User: My target is coenzyme F420:L-glutamate ligase, possibly just one domain: MDLVEAMRTQGTCRYFQDREVPDDVLFRAFDSARFGPQGGNRQPVRFIVVRDKQKRQALKDWYIGPWRAYLAGIGSGEVRAGALDKTVQAADYFAEHLEEVPALVVVCAEVDGLHPTDAGLGRISVVGGGSIYPIVQNFLLAARAEGLGTALTTLLCISEPQVKELLNVPDGFITAATIAVGWPLNPFPTKLTRMEVSDMVRVDGFDGRSLSRD
My starting design is a 92-residue minibinder: ETPRERVDRYHAHKILTNPDMAAAFIEALADGTIAEVYPGPDGDGDDDGDEELLQENIAQFKRIVLEVLEEHPEYRQYMTPEQAAELLRLLQ

Structure prediction before any mutation:
């Protein structure tokens, strides 16, 4: 599959076929993903592929409370014209059927392998994720190249102690995401809506000229 | 029942049991904008290249909404009598 095509058509997938994802398909995706850049080549990321139905049910049970609170308490009923937002409807279906996703991949990271150089700045620290999420994005692209759909969520991170107990995650590791993985029910998108490069990229300063093709 | 039909049935139940969703669905049917709100492919928004498939999926969804409403007449409590009558007219 062409790299740029995969990058431009990798949308979030929340509807899956009943079909299992074979181990060899997942293996190829992880074999590509593990080459993502990371600080000092410390390789702090570990993946747990959760296939067991009872464990998927437990993950859903911890996911659904925070999801329903979000749906009820903010933005979801903002105006009647927005009541049927496609993304909200898909996210609700996904949450209510999380145990039916063929594979849930829990992303863990060894804390000692992270280097949050921004931790002392007095605002939310994000730099620790720089050794996690590039590898996660490589996995999403590799899955797309295999014909798999994925959905990345961080909502289960609220329930990290419970998830760690369920999956026997040792002390010294944190949970960073959960990835739903399966064969998509719907065709992949042919294009995604994004802001223009000229609105996103500036030259020589935040007040500098916009980057343009010419 | 196909996986697509199970998804459609789930959304039909959610729409018909939430007054704000039911009102918005009736309005989208009435003004011909159902394609913009039909729960189809997930993501950041994109047109499918297959208009015939889209129209077939919408037609199936409308049939399933009617089936669910007929199976659950108590769902009419989530809409006014005027809305319920309009919904039935638009689904036929």
């Amino acid at each position: 599959m062409d790299l740029v095509e995969a990058m431009r058509t990798q949308g979030t997938c929340r509807y899956f076929q009943d079909r299992e994802v074979p181990d060899d398909v997942l293996f190829r995706a992880f074999d590509s993903a593990r080459f993502g850049p990371q600080g000092g080549n410390r390789q702090p990321v570990r993946f747990i592929v959760v296939r067991d139905k009872q464990k998927r049910q437990a993950l859903k049970d911890w996911y659904i409370g925070p999801w329903r609170a979000y749906l009820a308490g903010i933005g979801s009923g903002e105006v009647r014209a927005g009541a049927l937002d496609k993304t909200v409807q898909a996210a609700d279906y996904f949450a209510e059927h999380l145990e039916e996703v063929p594979a849930l991949v829990v992303v863990c990271a060894e804390v000692d392998g992270l280097h949050p150089t921004d931790a002392g700045l007095g605002r939310i620290s994000v730099v620790g994720g720089g050794s996690i999420y590039p590898i996660v994005q490589n996995f999403l692209l590799a899955a797309r190249a295999e014909g798999l759909g994925t959905a990345l969520t961080t909502l289960l991170c609220i329930s990290e102690p419970q998830v760690k107990e369920l999956l026997n995650v040792p002390d010294g590791f944190i949970t960073a995401a959960t990835i739903a993985v399966g064969w998509p029910l719907n065709p992949f998108p042919t294009k995604l809506t994004r802001m223009e490069v000229s609105d996103m990229v500036r030259v020589d300063g935040f007040d500098g000229r916009s980057l343009s093709r010419d | 029942e196909t996986p697509r039909e199970r998804v459609d049935r789930y959304h039909a139940h959610k729409i018909l049991t939430n007054p704000d969703m039911a009102a918005a669905f009736i309005e989208a049917l009435a003004d011909g904008t159902i394609a913009e709100v039909y729960p189809g492919p997930d993501g950041d928004g994109d047109d499918d290249g297959d208009e015939e498939l889209l129209q077939e999926n919408i037609a199936q969804f409308k049939r399933i909404v009617l089936e669910v409403l007929e199976e659950h007449p108590e769902y009419r409590q989530y809409m006014t009598p005027e809305q319920a009558a309009e919904l039935l007219r638009l689904l036929q």
How does it sit?

Advisor: The binder's first helix lies against target Tyr15, Gln89, Asp92 and Tyr93. Binder Ile15, Met21, Ala24, Phe25 and Val37 gather around target Leu84, while an acidic binder loop reaches target Arg14, Lys191 and Arg194. Every structure here, and every gain, loss or tie, is a computational estimate rather than a measurement.

User: Take Y10W, P41S and E86L. Binder Tyr10 hydrogen-bonds to target Asp92 and rests against Tyr93, Glu96 and His97; Pro41 meets target Asn186; binder Glu86 has no lasting contact. Harmful or helpful?

Advisor: Helpful, the predictions say, so this mutant becomes the working design. Trp10 loses the hydrogen bond but lies against all of those target neighbours, Asp92 included. Ser41 only grazes the target, and Leu86 stays clear. The broader ring may cover this patch better, though no replacement is tested alone.

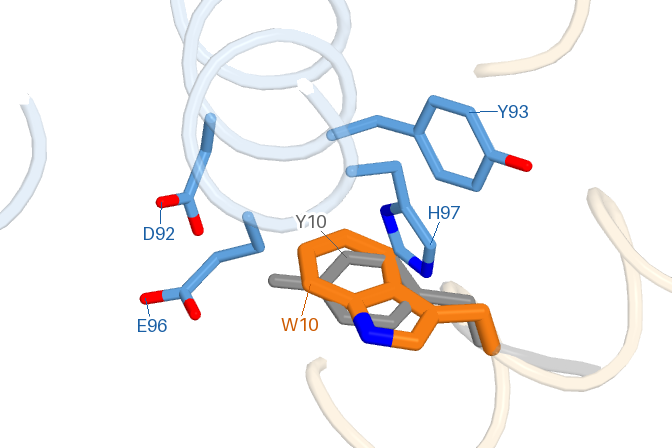
Y10W beside target Asp92, Tyr93, Glu96 and His97, with the old side chain gray, the new orange and target residues blue. Throughout, dashed lines are the polar contacts of just the one model drawn; the discussion ignores those that don't recur across predictions.

User: Is the target predicted to be bound less tightly after V7F, D42E and D46E? Binder Val7 contacts target Tyr15 and Tyr93, Asp42 hydrogen-bonds to target Arg14, Tyr15 and Asn186, and Asp46 grazes target Lys191.

Advisor: Yes, far less tightly, by prediction. Phe7 keeps both tyrosines, and Glu42 and Glu46 form salt bridges with target Arg14 and Lys191. However, Glu42 loses target Tyr15 and Asn186, and binder His11 loses its bond to Tyr15. The longer acid may fit that niche poorly.

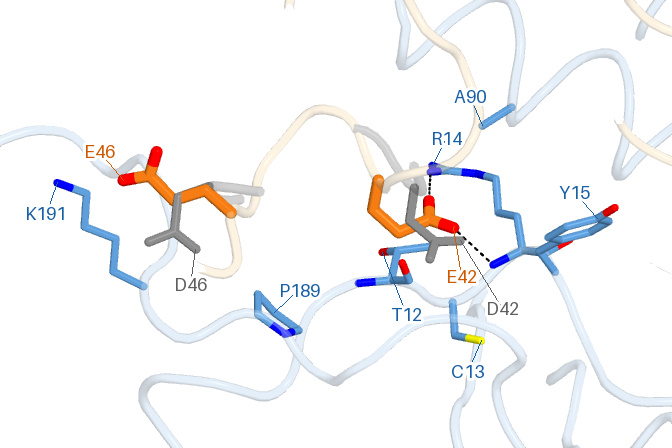
D42E and D46E near target Arg14, Tyr15 and Lys191.

User: Do D20P, P39N and D42E impair modelled binding? Binder Asp20 brushes target Ala83, Pro39 rests on target Gln89, and Asp42 sits as before.

Advisor: Yes, predicted binding is impaired. Pro20 still brushes Ala83, Asn39 moves to target Tyr15, and Glu42 loses target Cys13. Binder Val37's backbone bond to Gln89 also goes, perhaps because proline was holding the loop in shape.

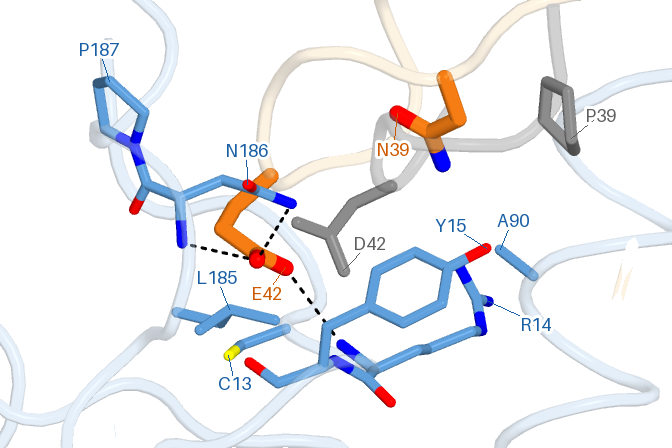
D42E and P39N near target Cys13, Arg14 and Tyr15.

User: Quick question: are W10S, M21V and Y38E expected to improve binding? Binder Trp10 covers the target's Tyr93 patch, Met21 contacts target Leu84 and Gln89, and Tyr38 skims target Lys86.

Advisor: No, predicted binding is much worse, and no reliable arrangement of the complex emerges. Shrinking the side chains at binder positions 10 and 21 plausibly removes too much hydrophobic surface.

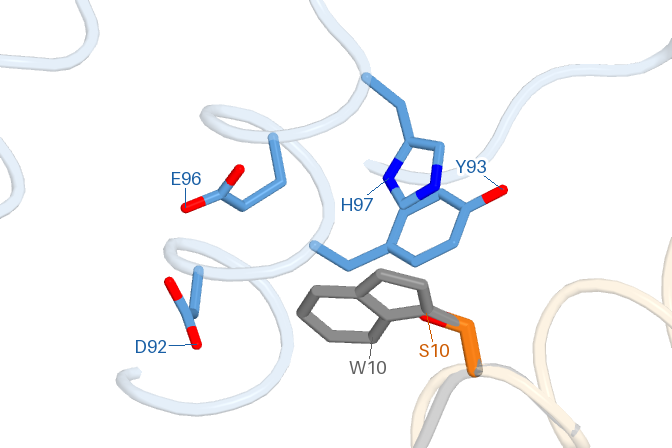
W10S laid onto the earlier design's pose, beside target Asp92, Tyr93, Glu96 and His97.

User: Are R4T, V7E and I15M expected to enhance or reduce affinity? Binder Arg4 hydrogen-bonds to target Asn186, Val7 meets the target tyrosines, and Ile15 touches target Leu84.

Advisor: Expected to reduce it sharply. The binder shifts: Thr4 only brushes Asn186, Glu7 trades target Tyr93 for a bond to Asn186, and Met15 and Met21 both leave Leu84. A charge between aromatic rings may be unwelcome.

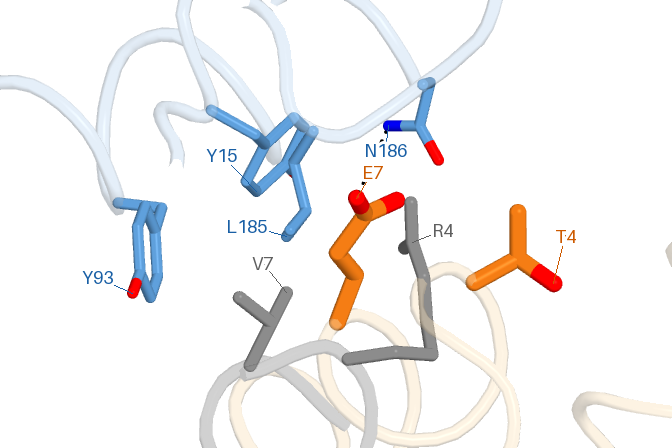
V7E and R4T near target Tyr15, Tyr93 and Asn186.

User: Hypothetically, would H11I, Y38D and G45V make it worse or better? Binder His11 hydrogen-bonds to target Tyr15 and touches Gln89; Tyr38 skims target Lys86; Gly45 skims target Pro189, Lys191 and Leu192.

Advisor: Far worse, as modelled, with no trustworthy placement on the target. Isoleucine cannot make histidine's hydrogen bond, and valine restricts the backbone more than glycine; either could matter.

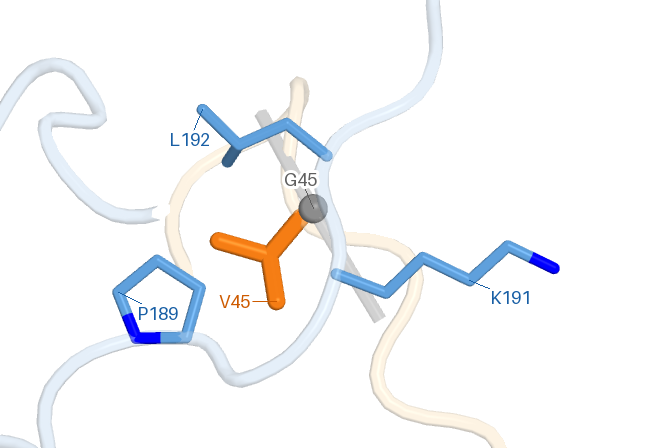
G45V near target Pro189, Lys191 and Leu192.

User: Are K14I, M21I and E36Q harmful or helpful? Binder Lys14 forms a salt bridge with target Asp92, Met21 contacts target Leu84 and Gln89, and Glu36 grazes target Lys86.

Advisor: Harmful, according to the predictions. The salt bridge disappears, Ile21 hardly reaches Leu84, and binder Ile15 loses it too; Gln36 changes little. Both charge pairing and the hydrophobic cluster probably suffer.

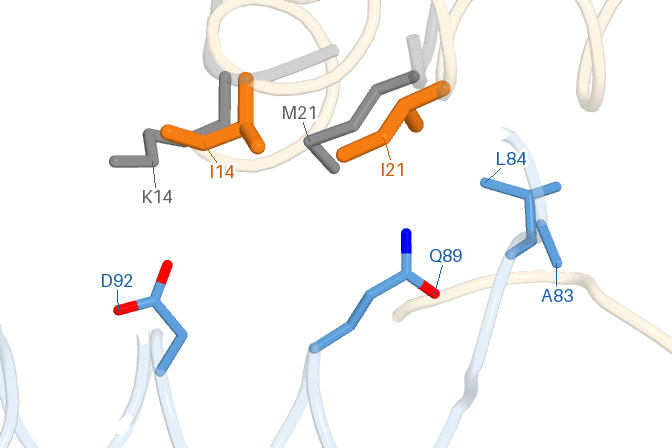
M21I and K14I near target Leu84, Gln89 and Asp92.

User: Will predicted binding be looser after W10H, P39T and D46L? Binder Trp10 spans target Asp92, Tyr93, Glu96 and His97, Pro39 rests on target Gln89, and Asp46 grazes target Lys191.

Advisor: Yes, much looser in the model. His10 reaches only Tyr93 and Glu96, Thr39 leaves Gln89, and Leu46 finds no stable partner. Binder Lys14 gains a salt bridge to Glu96, but the smaller ring probably leaves too much uncovered.

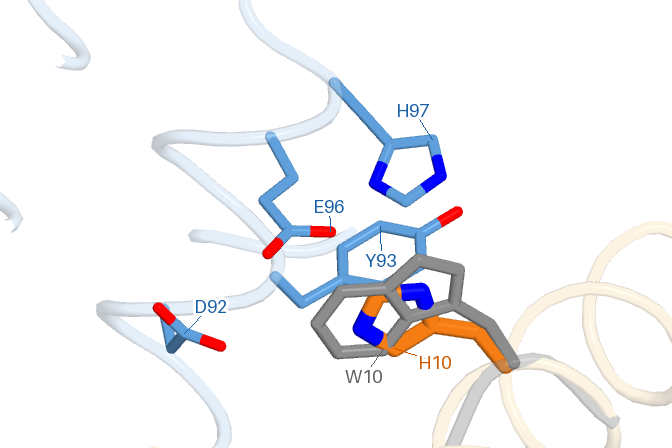
W10H beside target Asp92, Tyr93, Glu96 and His97.

User: Do P3Y, H11W and D20I impair computed binding? Binder Pro3 brushes target Asp18 and Leu185, His11 bonds to target Tyr15, and Asp20 brushes target Ala83.

Advisor: Yes, severely, by prediction. Tyr3 gains target Gln17 and Asp18, Trp11 keeps the Tyr15 bond and adds Tyr93, and Ile20 loses contact. Yet binder Trp10 loses target Asp92, while Met21 and Val37 lose target Gln89, suggesting that the added bulk displaces its neighbours.

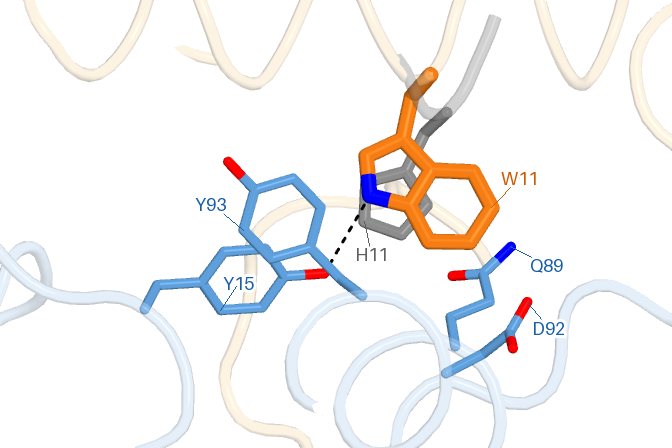
H11W among target Tyr15, Gln89, Asp92 and Tyr93.

User: Are H11E, S41G and D46M expected to make it bind better? Binder His11 engages target Tyr15 and Gln89, Ser41 lightly touches target Lys86 and others, and Asp46 grazes target Lys191.

Advisor: No, it is predicted to bind far worse. Met46 nestles against target Gly11, Thr12, Pro189 and Leu192, and Gly41 stays marginal, but Glu11 loses the hydrogen bond. Extra loop contact seemingly cannot make up for that.

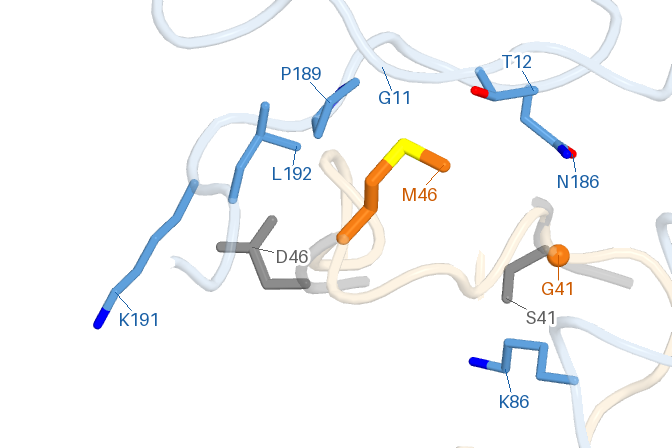
D46M and S41G near target Thr12, Lys86, Pro189 and Leu192.

User: Should R6L, P39A and D44E enhance or reduce predicted affinity? Binder Arg6 pairs with target Asp18, Pro39 rests on target Gln89, and Asp44 hovers near target Thr12 and Arg194.

Advisor: They are expected to reduce it. Glu44 pairs with target Arg14, but Leu6 loses Asp18, Ala39 leaves Gln89, and the binder shifts, taking Met21 off target Leu84. The lost salt bridge and proline may both have steadied the pose.

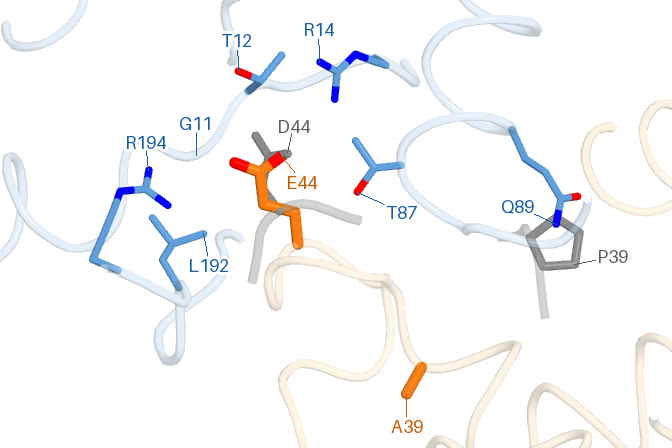
D44E and P39A near target Arg14, Gln89 and Arg194.

User: Would R4A, Y38M and D46F be worse or better? Binder Arg4 bonds to target Asn186, while Tyr38 and Asp46 skim target Lys86 and Lys191.

Advisor: Neither, as computed, so the working design stays. Ala4 loses the bond, Met38 remains peripheral, and Phe46 lies against Lys191, making backbone bonds to it and target Thr190. These positions look tolerant, unless gains and losses cancel.

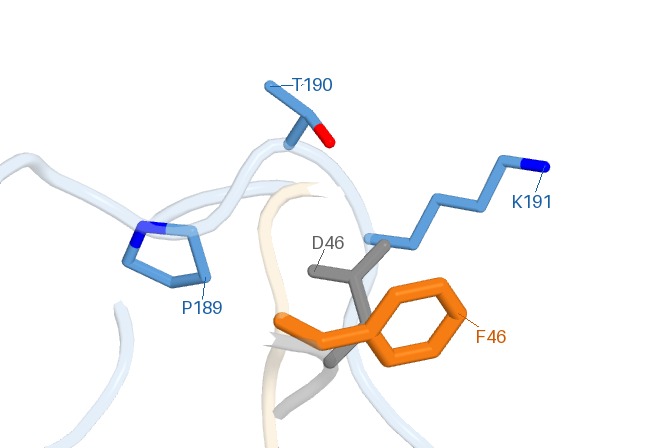
D46F beside target Pro189, Thr190 and Lys191.

User: Are M21Y, Y38W and S41D harmful or helpful? Binder Met21 contacts target Leu84 and Gln89; Tyr38 and Ser41 skim target Lys86.

Advisor: Neither, the predictions suggest, and they are not kept. Tyr21 covers target Ala83 and Leu84, Trp38 stays marginal, and Asp41 forms a salt bridge with Lys86, without net benefit. Tyrosine apparently reaches far enough to stand in for methionine.

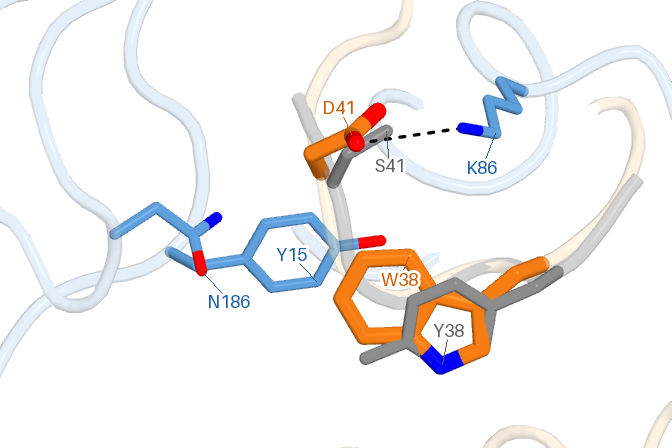
S41D and Y38W near target Tyr15, Lys86 and Asn186.

User: Is the target expected to be held less tightly after P3V, P19S and D20E? Binder Pro3 brushes target Asp18 and Leu185, Pro19 has no lasting contact, and Asp20 brushes target Ala83.

Advisor: No, more tightly, by prediction, and this mutant becomes the working design. Val3 settles against Asp18 and Leu185, Ser19 stays clear, and Glu20 skims target Arg80 and Ala83. Valine's snugger fit is a plausible cause, though it is not isolated.

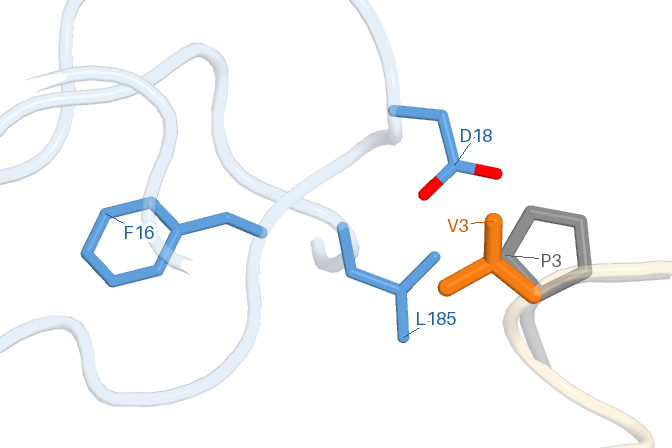
P3V beside target Phe16, Asp18 and Leu185.

User: Do M21A, P39Q and D42L impair modelled binding? Binder Met21 now covers target Ala83 and Leu84, Pro39 grazes target Gln89, and Asp42 makes a salt bridge and a hydrogen bond with target Arg14.

Advisor: Yes, predicted binding is badly impaired. Ala21 scarcely reaches its partners, Gln39 leans on target Lys86, and Leu42 abandons Arg14, leaving a backbone bond to target Asn186. Both a hydrophobic and a polar anchor appear weakened.

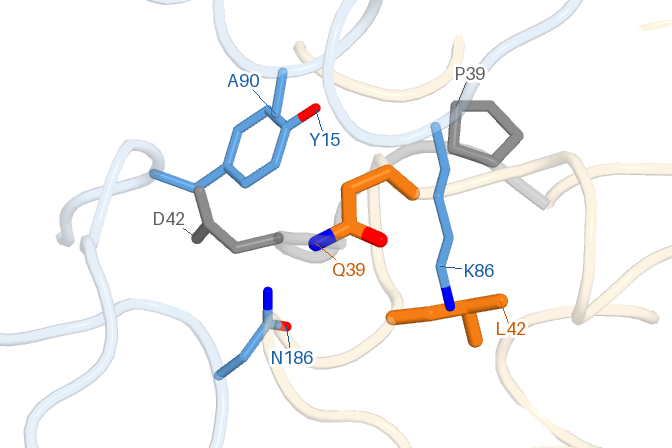
D42L and P39Q near target Tyr15, Lys86 and Asn186, with the old binder laid onto the new pose.

User: Do R4M, F25W and E36K improve predicted binding? Binder Arg4 touches target Leu185 and bonds to Asn186, Phe25 meets target Leu84, and Glu36 grazes target Lys86.

Advisor: No, modelled binding is worse. Met4 keeps only Leu185, Trp25 retains Leu84, and Lys36 still grazes Lys86. The contacts explain little, since losing the Asn186 bond is tolerated in the R4A mutant. Repulsion between the lysines is one possibility.

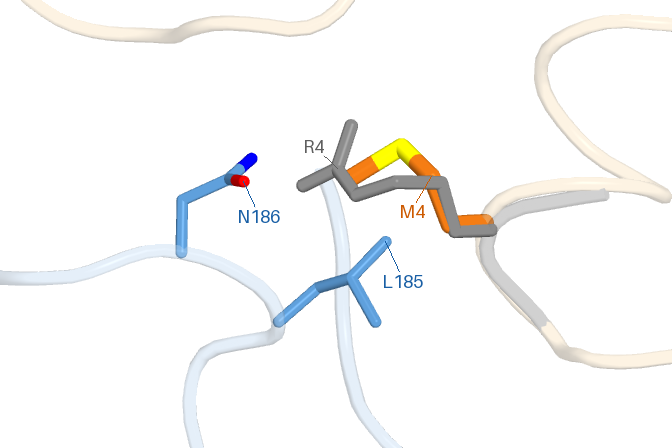
R4M beside target Leu185 and Asn186.

User: Are H11R, A24S and D42W expected to enhance or reduce affinity? Binder His11 engages target Tyr15 and Gln89, Ala24 touches target Leu84, and Asp42 grips target Arg14.

Advisor: Expected to reduce it greatly. Arg11 hydrogen-bonds to Tyr15 and Gln89, and Ser24 keeps Leu84. Trp42 spreads across target Gly11 to Cys13, Pro184, Phe188 and Pro189, but loses Arg14. Broad contact seems a poor substitute for that polar grip.

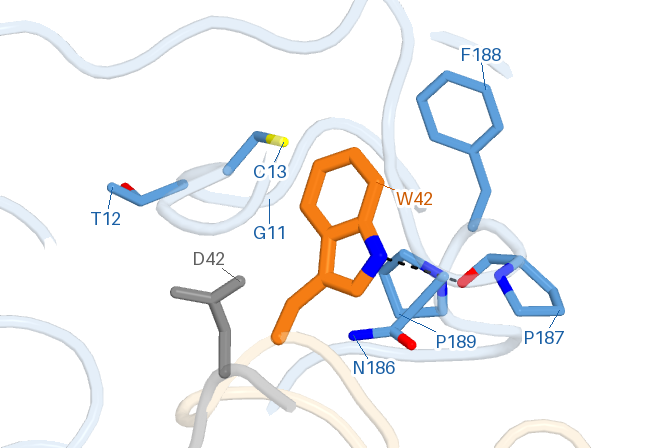
D42W near target Thr12, Cys13, Phe188 and Pro189.

User: Which design comes out best, and what does this target want?

Advisor: The best predicted binder carries P3V, Y10W, P19S, D20E, P41S and E86L, and its interface is modelled with confidence: ETVRERVDRWHAHKILTNSEMAAAFIEALADGTIAEVYPGSDGDGDDDGDEELLQENIAQFKRIVLEVLEEHPEYRQYMTPEQAALLLRLLQ

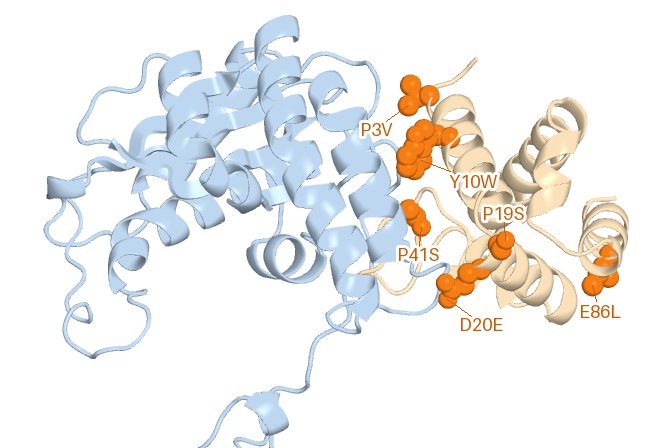
The whole final complex, target pale blue and binder pale orange, with side chains that differ from the start as orange spheres.

Advisor: Because replacements come in groups, each preference is an inference. On the binder's first helix, the predictions favor a broad aromatic at position 10 over target Tyr93 and His97, compact valines at 3 and 7, and His11 bonding to target Tyr15. Arg6 and Lys14 supply positive charges for target Asp18 and Asp92.

Around target Leu84, they favor the hydrophobic cluster of binder Ile15, Ala24, Phe25 and Val37, with a long side chain such as methionine or tyrosine at 21. In the binder loop, they favor Pro39 and the short, acidic Asp42 against target Arg14. Binder positions 4, 38, 41 and 46 accept some variation.

The changes to avoid are shrinking binder positions 10 or 21, putting a charge at 7, and replacing His11, Pro39 or Asp42. Added salt bridges or bulk bring no predicted gain when these anchors are disturbed.